# Design review: an antibody Fv against an archaeal winged helix protein

Target, a winged helix DNA-binding protein from a Micrarchaeota archaeon (possibly a single domain of it): MPLSFIRDKPARVLLTLKDSSTPWHLSKIARSTGTTYVYVTKFISELARKGLVAIEAKGKKRLVKLTEKGILVANALDELKKKLE

Starting Fv: VH: DVQLQESGPSLVKPSQTLSLTCSVTGDSVTDDPWSWIRKFPGNRLEYMGYVDYDGEAYYNPSLKSRISITRDTSKNQYYLDLNSVTTEDTATYYCANIETDYWGQGTLVTVSA VL: DIVLTQSPATLSVTPGNSVSLSCRASQSVGNWLHWYQQKSHESPRLLIKFANQLMSGIPSRFSGSGSGTDFTLSINSVETEDFGMYFCQQGLDFPITFGGGTKLEIK

Backbone model:
């Protein structure tokens, strides 16, 4: 069952980014989380400002990965989710 | 200033493929996601899908395997192909960038025998 | 898909009077609800983004309110140029969906 105090879209994005082996382009994040491109761009910008993700620009491509702080937060969220199931 | 212009046939026979082109000026098709949206008789709007800056396309599940959205960066154009059309695909088709609110003027495509 | 239900389907109004248009979402969209105007033979035009943010160049007689599932577009003192179709659109879930529209027409 979904937990109302853990917002679904933000949690999905953070947990999705834990897979460091995938090159996460913004549209791929949107597809994997069932949300819109605009939502992802705005939320990723917010995470970047908080130091949770880094946006790496290689040419025209923008790749998103968790920072060390982002990994800690994503792991804590994952543990909370598991304990609440 | 960004302009989008749809082009293609105004009449398509059932079972054929509807093919449309969107020509973009004032911006690059490699910089933003670019969408196709249609308006049916009776004013119902349907979001069909988009192609992103990496050339990956994402489609409304309602269209399943009938839809293809592609781009040609050398011509600064992107395209809609809708296969196996029926009269229910009669609509005004728009190319658009939703994030920036740029829309083409729309092109009516009638599917009729 | 998130279903957006607009009411009324048609709203007849004398210029100078004020109106409110309703949009209800089948599940919460937060503030990811946008309003478009489409006049005859024109493309849609974004009026309000994120429930209540008026786009540049849109007259201040337009305003939006609501969050979650219930949203309202208000037009204070309708002018003759305001007649046409109005659509709400949610931008939270893919695919993007639109409401069925409200036709604003002269009484």
């Amino acid at each position: 069952m979904p937990l109302s105090f853990i917002r679904d879209k933000p949690a999905r994005v953070l947990l999705t980014l834990k897979d460091s082996s995938t090159p996460w382009h913004l549209s791929k994040i949107a597809r994997s989380t069932g949300t819109t491109y605009v939502y992802v761009t705005k939320f990723i910008s917010e995470l970047a400002r908080k130091g949770l993700v880094a946006i790496e620009a290689k040419g025209k491509k923008r790749l998103v990965k968790l920072t060390e702080k982002g990994i800690l937060v994503a792991n804590a969220l994952d543990e909370l989710k598991k304990k609440l199931e | 200033d960004v302009q989008l212009q749809e082009s293609g046939p105004s009449l398509v026979k059932p079972s054929q493929t509807l093919s449309l082109t969107c020509s973009v000026t004032g911006d690059s098709v490699t910089d933003d996601p670019w969408s196709w949206i249609r308006k049916f008789p009776g004013n119902r709007l349907e979001y069909m899908g988009y192609v992103d800056y990496d050339g990956e396309a994402y489609y409304n599940p309602s269209l399943k395997s009938r839809i293809s959205i592609t781009r040609d960066t050398s011509k600064n154009q992107y395209y809609l192909d809708l296969n196996s059309v029926t009269t229910e695909d009669t609509a005004t088709y728009y190319c658009a960038n939703i994030e920036t609110d740029y829309w083409g003027q729309g092109t009516l495509v009638t599917v009729s025998a | 898909d998130i279903v957006l239900t607009q009411s009324p389907a048609t709203l007849s109004v004398t210029p100078g009077n004020s109106v409110s248009l309703s949009c209800r979402a089948s599940q919460s969209v937060g503030n990811w609800l946008h309003w478009y105007q489409q006049k005859s033979h024109e493309s849609p035009r974004l009026l309000i983004k994120f429930a209540n943010q008026l786009m540049s160049g849109i007259p201040s007689r337009f305003s939006g309110s609501g969050s979650g599932t219930d949203f309202t577009l208000s037009i204070n003192s309708v002018e003759t140029e305001d007649f046409g179709m109005y659509f709400c659109q949610q931008g939270l879930d893919f695919p993007i969906t639109f409401g069925g529209g409200t036709k604003l027409e002269i009484k």

The site included a helical patch of the target (Tyr37, Val38, Tyr39 and Lys42) and the loop at Gly34–Thr36 leading into it. Around these lay Lys9, a polar group of His25, Ser27 and Arg31, and the basic run Lys60–Lys61–Arg62. The heavy chain initially faced the polar group, the basic run, Tyr37 and Val38, while the light chain covered Lys9, the loop and most of the helical patch.

Residues are numbered sequentially along each chain, rather than by an antibody scheme. All structures and outcomes were computed, and none was measured in a laboratory. Each variant was compared with the baseline, the best design up to that point.

## 1. Heavy-chain Y53V and Y58V

Heavy-chain Y53V with Y58V was computed to be strongly unfavorable. In CDR-H2, Tyr53 had rested against target Lys61 and hydrogen-bonded to the Arg62 backbone, while Tyr58 covered target Ser27 and Arg31. The variant had no reliable pose. Valine probably lacked the reach of these rings, though the loss could not be assigned to either position.

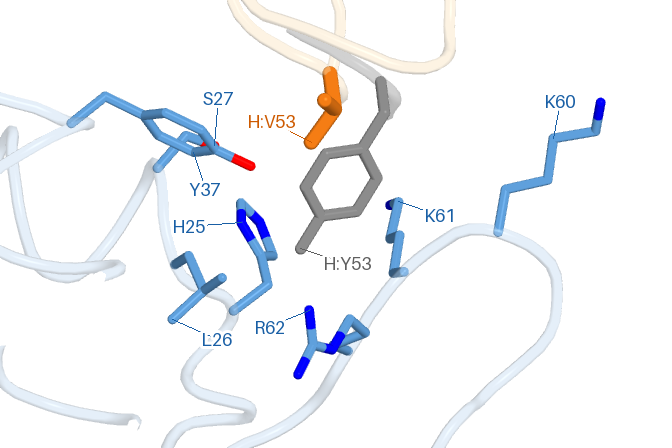
Heavy-chain Y53V near target Lys61 and Arg62, with the old side chain gray, the new one orange and target residues blue. Each close-up shows one of several predicted models, with close polar atoms joined by dashes; the text counts only contacts that most of the models share.

## 2. Heavy-chain Y53E and light-chain L92I

Pairing heavy-chain Y53E with light-chain L92I was expected to hurt. Leu92, in CDR-L3, had touched target Lys9 and Tyr39 and made backbone hydrogen bonds to Thr35 and Thr36. No dependable complex emerged. Glutamate might seem suited to target Lys61, but it removed a ring, and isoleucine added branching beside a hydrogen-bonded backbone. Either could have mattered.

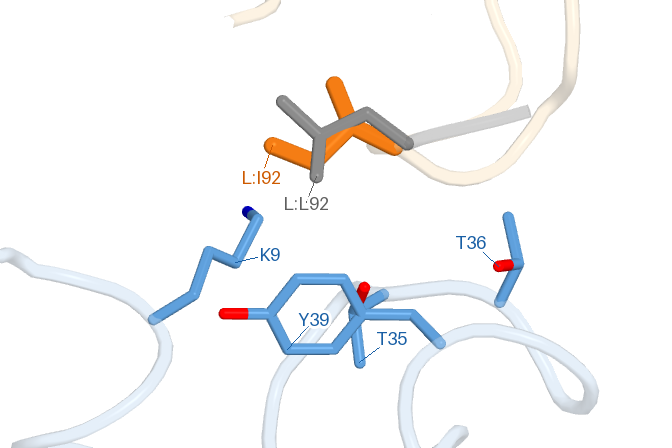
Light-chain L92I beside target Lys9, Thr35, Thr36 and Tyr39.

## 3. Heavy-chain Y50F and light-chain G91D

Heavy-chain Y50F plus light-chain G91D was computed to be unfavorable. Tyr50 had only grazed target Ser27 and Tyr37, and the Gly91 backbone had bonded to target Thr36. The variant could not be placed with confidence. A carboxylate near nonpolar target Val38 was a plausible cause, although the missing tyrosine hydroxyl could not be excluded.

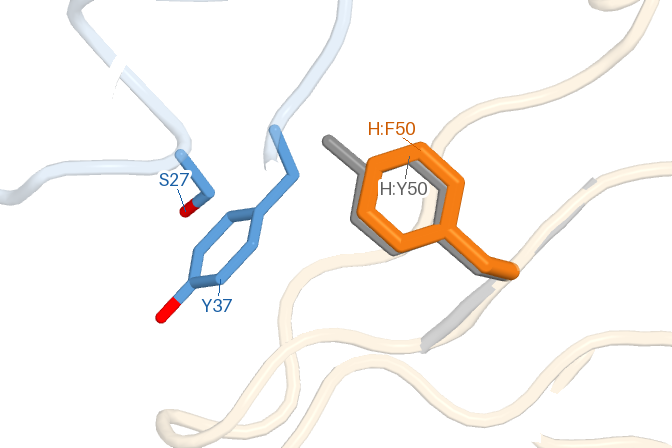
Heavy-chain Y50F, laid onto the earlier design's pose, near target Ser27 and Tyr37.

## 4. Heavy-chain D52G and Y58G

Two glycines, heavy-chain D52G and Y58G, were expected to hurt. Asp52 had hydrogen-bonded to target Ser27, which Tyr58 also contacted. Glycine offered no side chain to replace either interaction and may have loosened CDR-H2. The binding arrangement became uncertain.

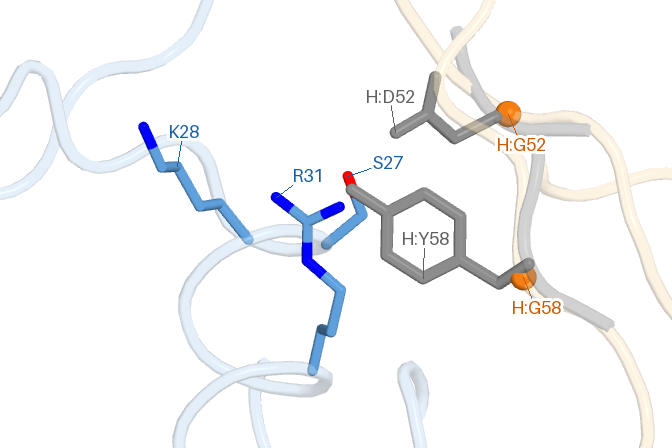
Heavy-chain Y58G and D52G, laid onto the earlier design's pose, near target Ser27 and Arg31.

## 5. Light-chain F94S

On its own, light-chain F94S was expected to hurt severely. Phe94 had made only glancing contact with target Gly34, Thr35 and Thr36, yet the serine variant yielded no trustworthy pose. Those light contacts did not explain so large an effect.

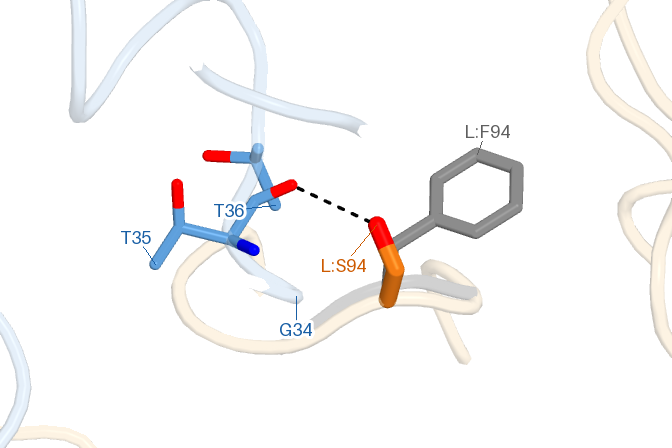
Light-chain F94S beside target Gly34, Thr35 and Thr36.

## 6. Heavy-chain Y53H and Y58F

Heavy-chain Y53H with Y58F was computed to be about neutral. His53 still lay against target Lys61 but lacked the bond to the Arg62 backbone, and Phe58 kept target Arg31 while losing Ser27. Flat rings against the long stems of basic residues apparently mattered more than the tyrosine hydroxyls. The starting design remained the baseline.

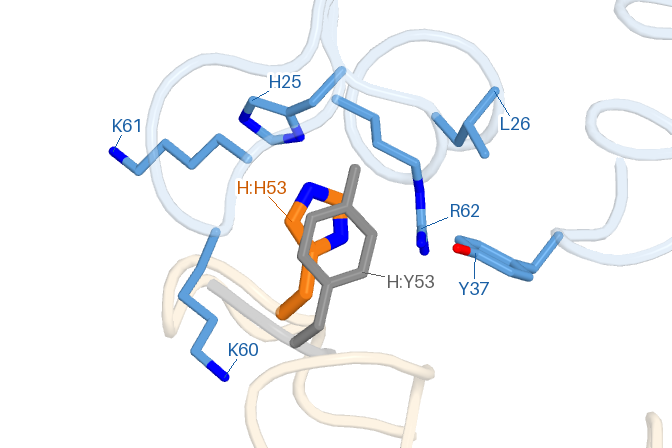
Heavy-chain Y53H near target His25, Lys61 and Arg62.

## 7. Light-chain G91V

Light-chain G91V was computed to be favorable and became the baseline. Val91 preserved the backbone hydrogen bond to target Thr36 and added a contact with Val38. Light-chain Phe50 also reached that target valine, while Trp32 drew away from it. A small hydrophobic side chain probably filled space that glycine had left empty, consistent with the poor showing of the aspartate variant.

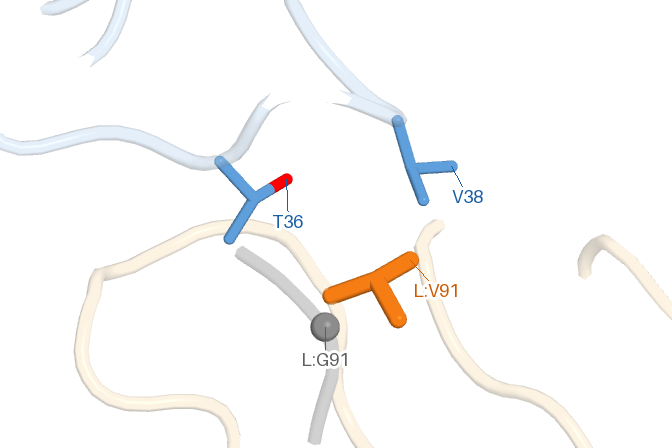
Light-chain G91V beside target Thr36 and Val38.

## 8. Heavy-chain E99K and light-chain W32Y

Together, heavy-chain E99K and light-chain W32Y were expected to help, and both were carried forward. In the baseline, Glu99 of CDR-H3 had contacted target Tyr37 and Val38 and bonded to the Val38 backbone; Lys99 merely brushed Val38. Tyr32, in CDR-L1, kept the tryptophan's contacts with target Tyr39 and Lys42. Heavy-chain Ile98 gained target Tyr37, while light-chain Leu92 lost its bond to Thr35. These exchanges did not clearly account for the gain, and neither substitution was tested alone.

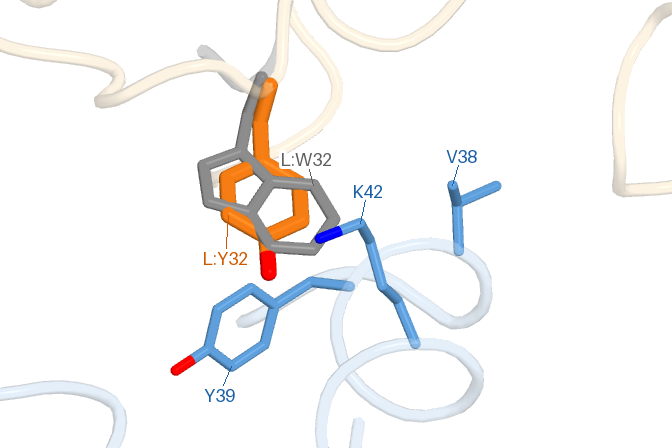
Light-chain W32Y near target Val38, Tyr39 and Lys42.

## 9. Heavy-chain I98Y and light-chain Y32I

Combining heavy-chain I98Y with light-chain Y32I was computed to be highly unfavorable. Tyr98 extended its contacts from target Tyr37 to Val38, and Ile32 still met target Tyr39 and Lys42. Farther away, heavy-chain Asp52 lost a salt bridge to target Arg31, and heavy-chain Asp54 lost its hydrogen bond to His25. The reshaped side chains may have shifted the Fv at the expense of these polar anchors.

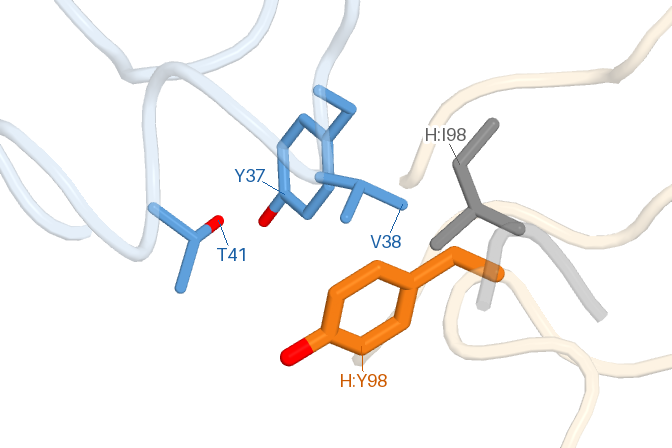
Heavy-chain I98Y near target Tyr37, Val38 and Thr41.

## 10. Heavy-chain D52E

Lengthening an acid with heavy-chain D52E was expected to hurt. Glu52 kept the hydrogen bond to target Ser27 and added one to His25, but gave up the Arg31 salt bridge. Heavy-chain Tyr53 and Asp54 both lost their hold on target His25, and a new bridge from heavy-chain Asp31 to target Lys60 did not compensate. The network seemed to require aspartate's length as well as its charge.

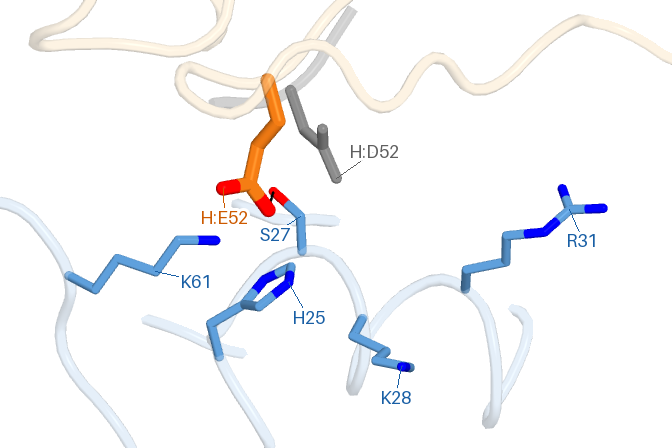
Heavy-chain D52E among target His25, Ser27 and Arg31.

## 11. Heavy-chain P33I and light-chain I96V

Heavy-chain P33I and light-chain I96V were expected to make little difference and were not retained. Ile33 took over the proline's contact with target Tyr37, while the shorter Val96 largely withdrew from target Thr36. Both positions appeared to tolerate these nonpolar exchanges, unless their effects canceled.

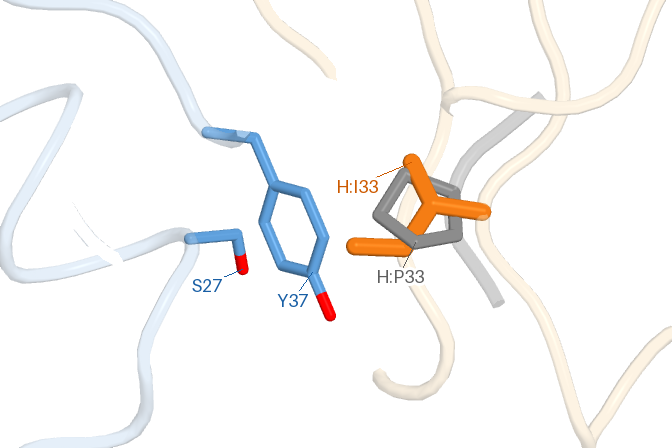
Heavy-chain P33I near target Ser27 and Tyr37.

## 12. Light-chain L92R

The computed effect of light-chain L92R was roughly neutral, leaving the baseline unchanged. Arg92 preserved the contacts with target Lys9 and Tyr39 and made a backbone hydrogen bond with Thr36, but brought its charge close to target Arg7. Its long stem probably stood in for leucine, with repulsion perhaps offsetting any benefit.

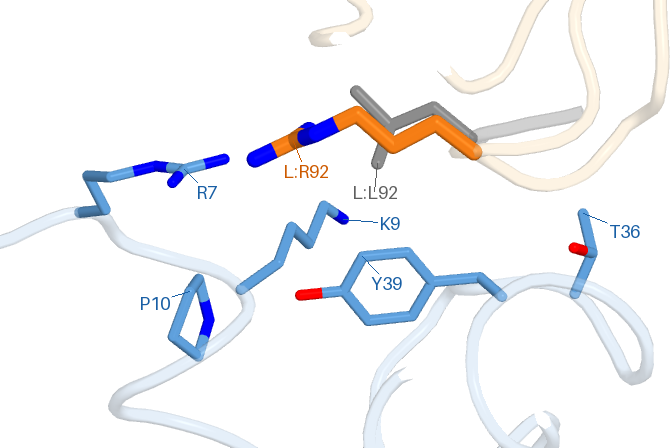
Light-chain L92R near target Arg7, Lys9, Thr36 and Tyr39.

## 13. Light-chain L92Y and F94N

Light-chain L92Y with F94N was computed to be favorable, and both entered the baseline. Tyr92 lay against target Lys9 and Tyr39, as leucine had. Phe94 had shared a backbone hydrogen bond with target Gly34; Asn94 instead bonded to the Thr35 backbone and contacted Thr36. Its amide may have suited this loop in a way the shorter serine did not, although the pairing prevented separate credit.

Across the interface, heavy-chain Asp31 gained contact with target Lys61, plus a salt bridge and hydrogen bond to Arg62. Some packing was lost, including heavy-chain Tyr53 with target His25 and Tyr58 with target Arg31.

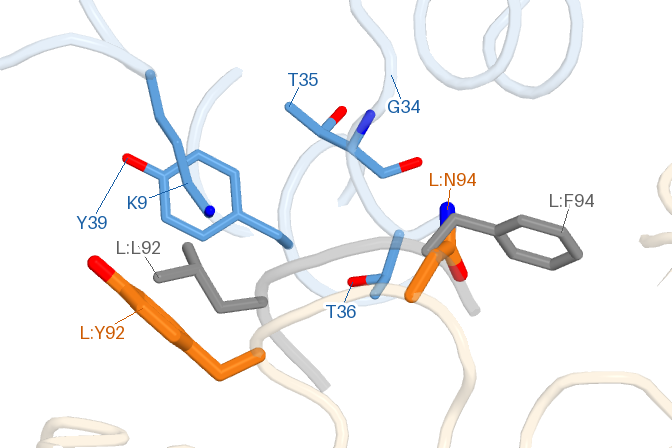
Light-chain L92Y and F94N near target Lys9, Gly34, Thr35, Thr36 and Tyr39.

## 14. Heavy-chain A57P

Heavy-chain A57P was expected to hurt. Both alanine and proline only skimmed target Arg31, so the effect was probably indirect, perhaps through proline's constraint on the CDR-H2 backbone. Heavy-chain Asp31 lost its interactions with target Lys61 and Arg62 and formed a salt bridge with Lys60 instead.

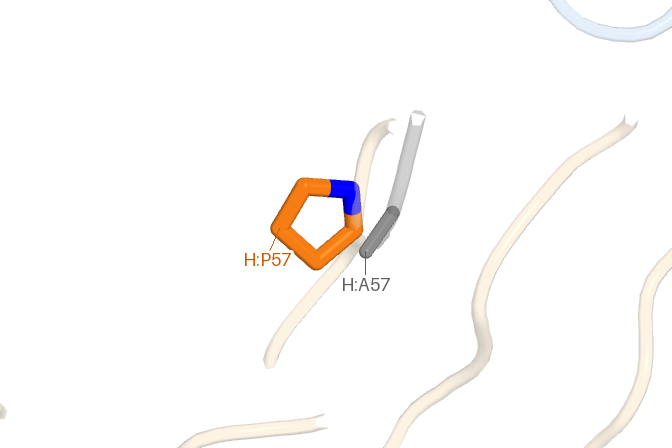
Heavy-chain A57P, with no target residue close enough to be drawn.

## 15. Heavy-chain Y53P and light-chain Y32G

A large unfavorable effect was computed for heavy-chain Y53P with light-chain Y32G. Pro53 no longer covered target Lys60 and Lys61, and Gly32 lost target Lys42 and scarcely reached Tyr39. Heavy-chain Asp31 and Asp32 also lost hydrogen bonds to target Arg62 and Tyr37, respectively. Removing a ring from each end of the interface apparently outweighed the gains, which included a salt bridge from heavy-chain Glu56 to target Arg31.

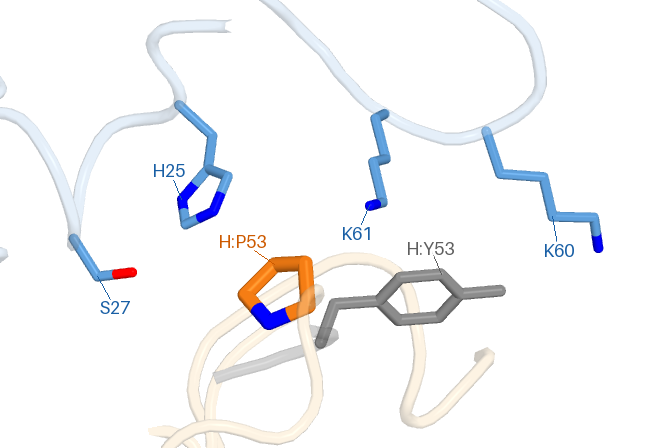
Heavy-chain Y53P near target His25, Ser27, Lys60 and Lys61.

## 16. Heavy-chain Y58R and light-chain Y32R

Heavy-chain Y58R and light-chain Y32R together were expected to hurt greatly. Tyr58 had been at the fringe of target Arg31, and Tyr32 against target Tyr39 and Lys42. No credible pose was obtained. Each substitution replaced a ring with a positive charge near a basic target residue, making repulsion a reasonable inference.

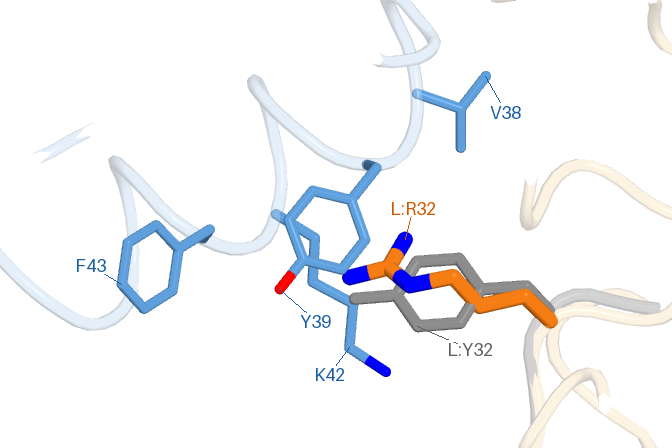
Light-chain Y32R, laid onto the earlier design's pose, near target Tyr39 and Lys42.

## 17. Heavy-chain T30I and light-chain D93V

The pair heavy-chain T30I and light-chain D93V was computed to be very unfavorable. Position 30 moved its contact from target Arg62 to Lys60. Val93 could not replace the aspartate's salt bridge with target Lys9 and made only faint contact there. That lost charge pair was the likelier cause, though it was not isolated.

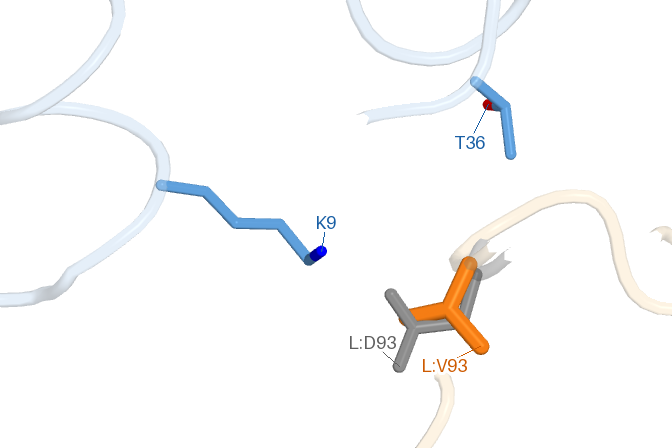
Light-chain D93V near target Lys9 and Thr36.

## 18. Heavy-chain D31Y and light-chain Y92F

Heavy-chain D31Y with light-chain Y92F was expected to hurt. Tyr31 still touched target Lys60 and Lys61, but lost the aspartate's hydrogen bonds to the Lys60 and Arg62 backbones and its Arg62 salt bridge. Neighboring Asp32 lost its bonds to target Tyr37 and Arg62. Since Phe92 retained target Lys9 and Tyr39, disruption of the acidic CDR-H1 network was the more probable explanation.

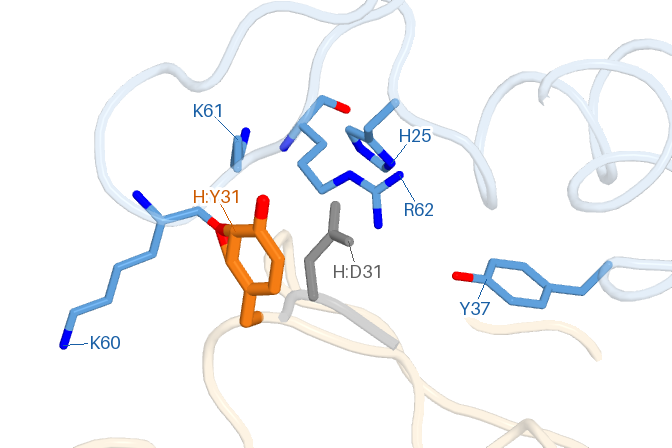
Heavy-chain D31Y near target Tyr37, Lys60, Lys61 and Arg62.

## The final design

The best design was variant 13, which carried heavy-chain E99K and light-chain W32Y, G91V, L92Y and F94N. It was computed to be far more favorable than the start, with a confidently modeled interface.

Final Fv: VH: DVQLQESGPSLVKPSQTLSLTCSVTGDSVTDDPWSWIRKFPGNRLEYMGYVDYDGEAYYNPSLKSRISITRDTSKNQYYLDLNSVTTEDTATYYCANIKTDYWGQGTLVTVSA VL: DIVLTQSPATLSVTPGNSVSLSCRASQSVGNYLHWYQQKSHESPRLLIKFANQLMSGIPSRFSGSGSGTDFTLSINSVETEDFGMYFCQQVYDNPITFGGGTKLEIK

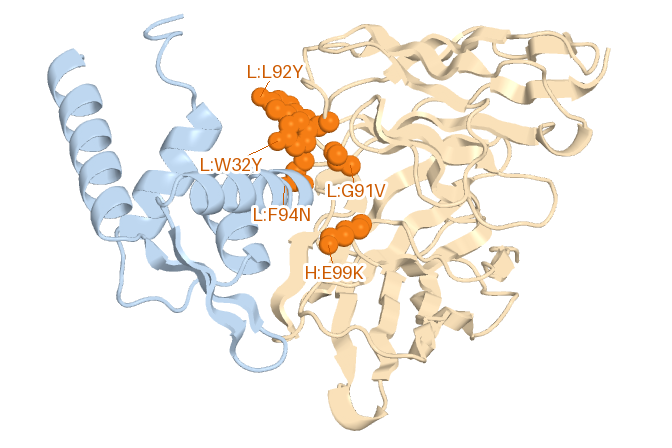
The whole final complex, with the target pale blue, the binder pale orange and side chains that differ from the start as orange spheres.

## What the target wants from a binder

The predictions favored aspartates around the target's basic and polar residues. Heavy-chain Asp31 and Asp32 engaged Arg62, Asp52 engaged Ser27 and Arg31, and Asp54 engaged His25 and Lys61, while light-chain Asp93 paired with Lys9. Length mattered at heavy-chain 52, where even glutamate fell short.

They also favored rings at heavy-chain 53 and 58 and light-chain 32, beside the target's lysines, Arg31 and Tyr39, although that evidence came from paired substitutions. The clearest single gain was a small hydrophobic residue, valine, at light-chain 91 against target Val38. Light-chain 92 accepted leucine, arginine or tyrosine across target Lys9 and Tyr39, and the best combination put tyrosine there with Asn94 bonding to the target's Thr35 backbone. Nonpolar heavy-chain residues 33 and 98 covered target Tyr37.

The models argued against serine at light-chain 94, proline at heavy-chain 57, stripping the rings or aspartates, and exchanging rings for arginines beside basic target residues. Heavy-chain Lys99 remained an open question, since it arrived in a favorable pair but ended up close to the like charge of target Arg62.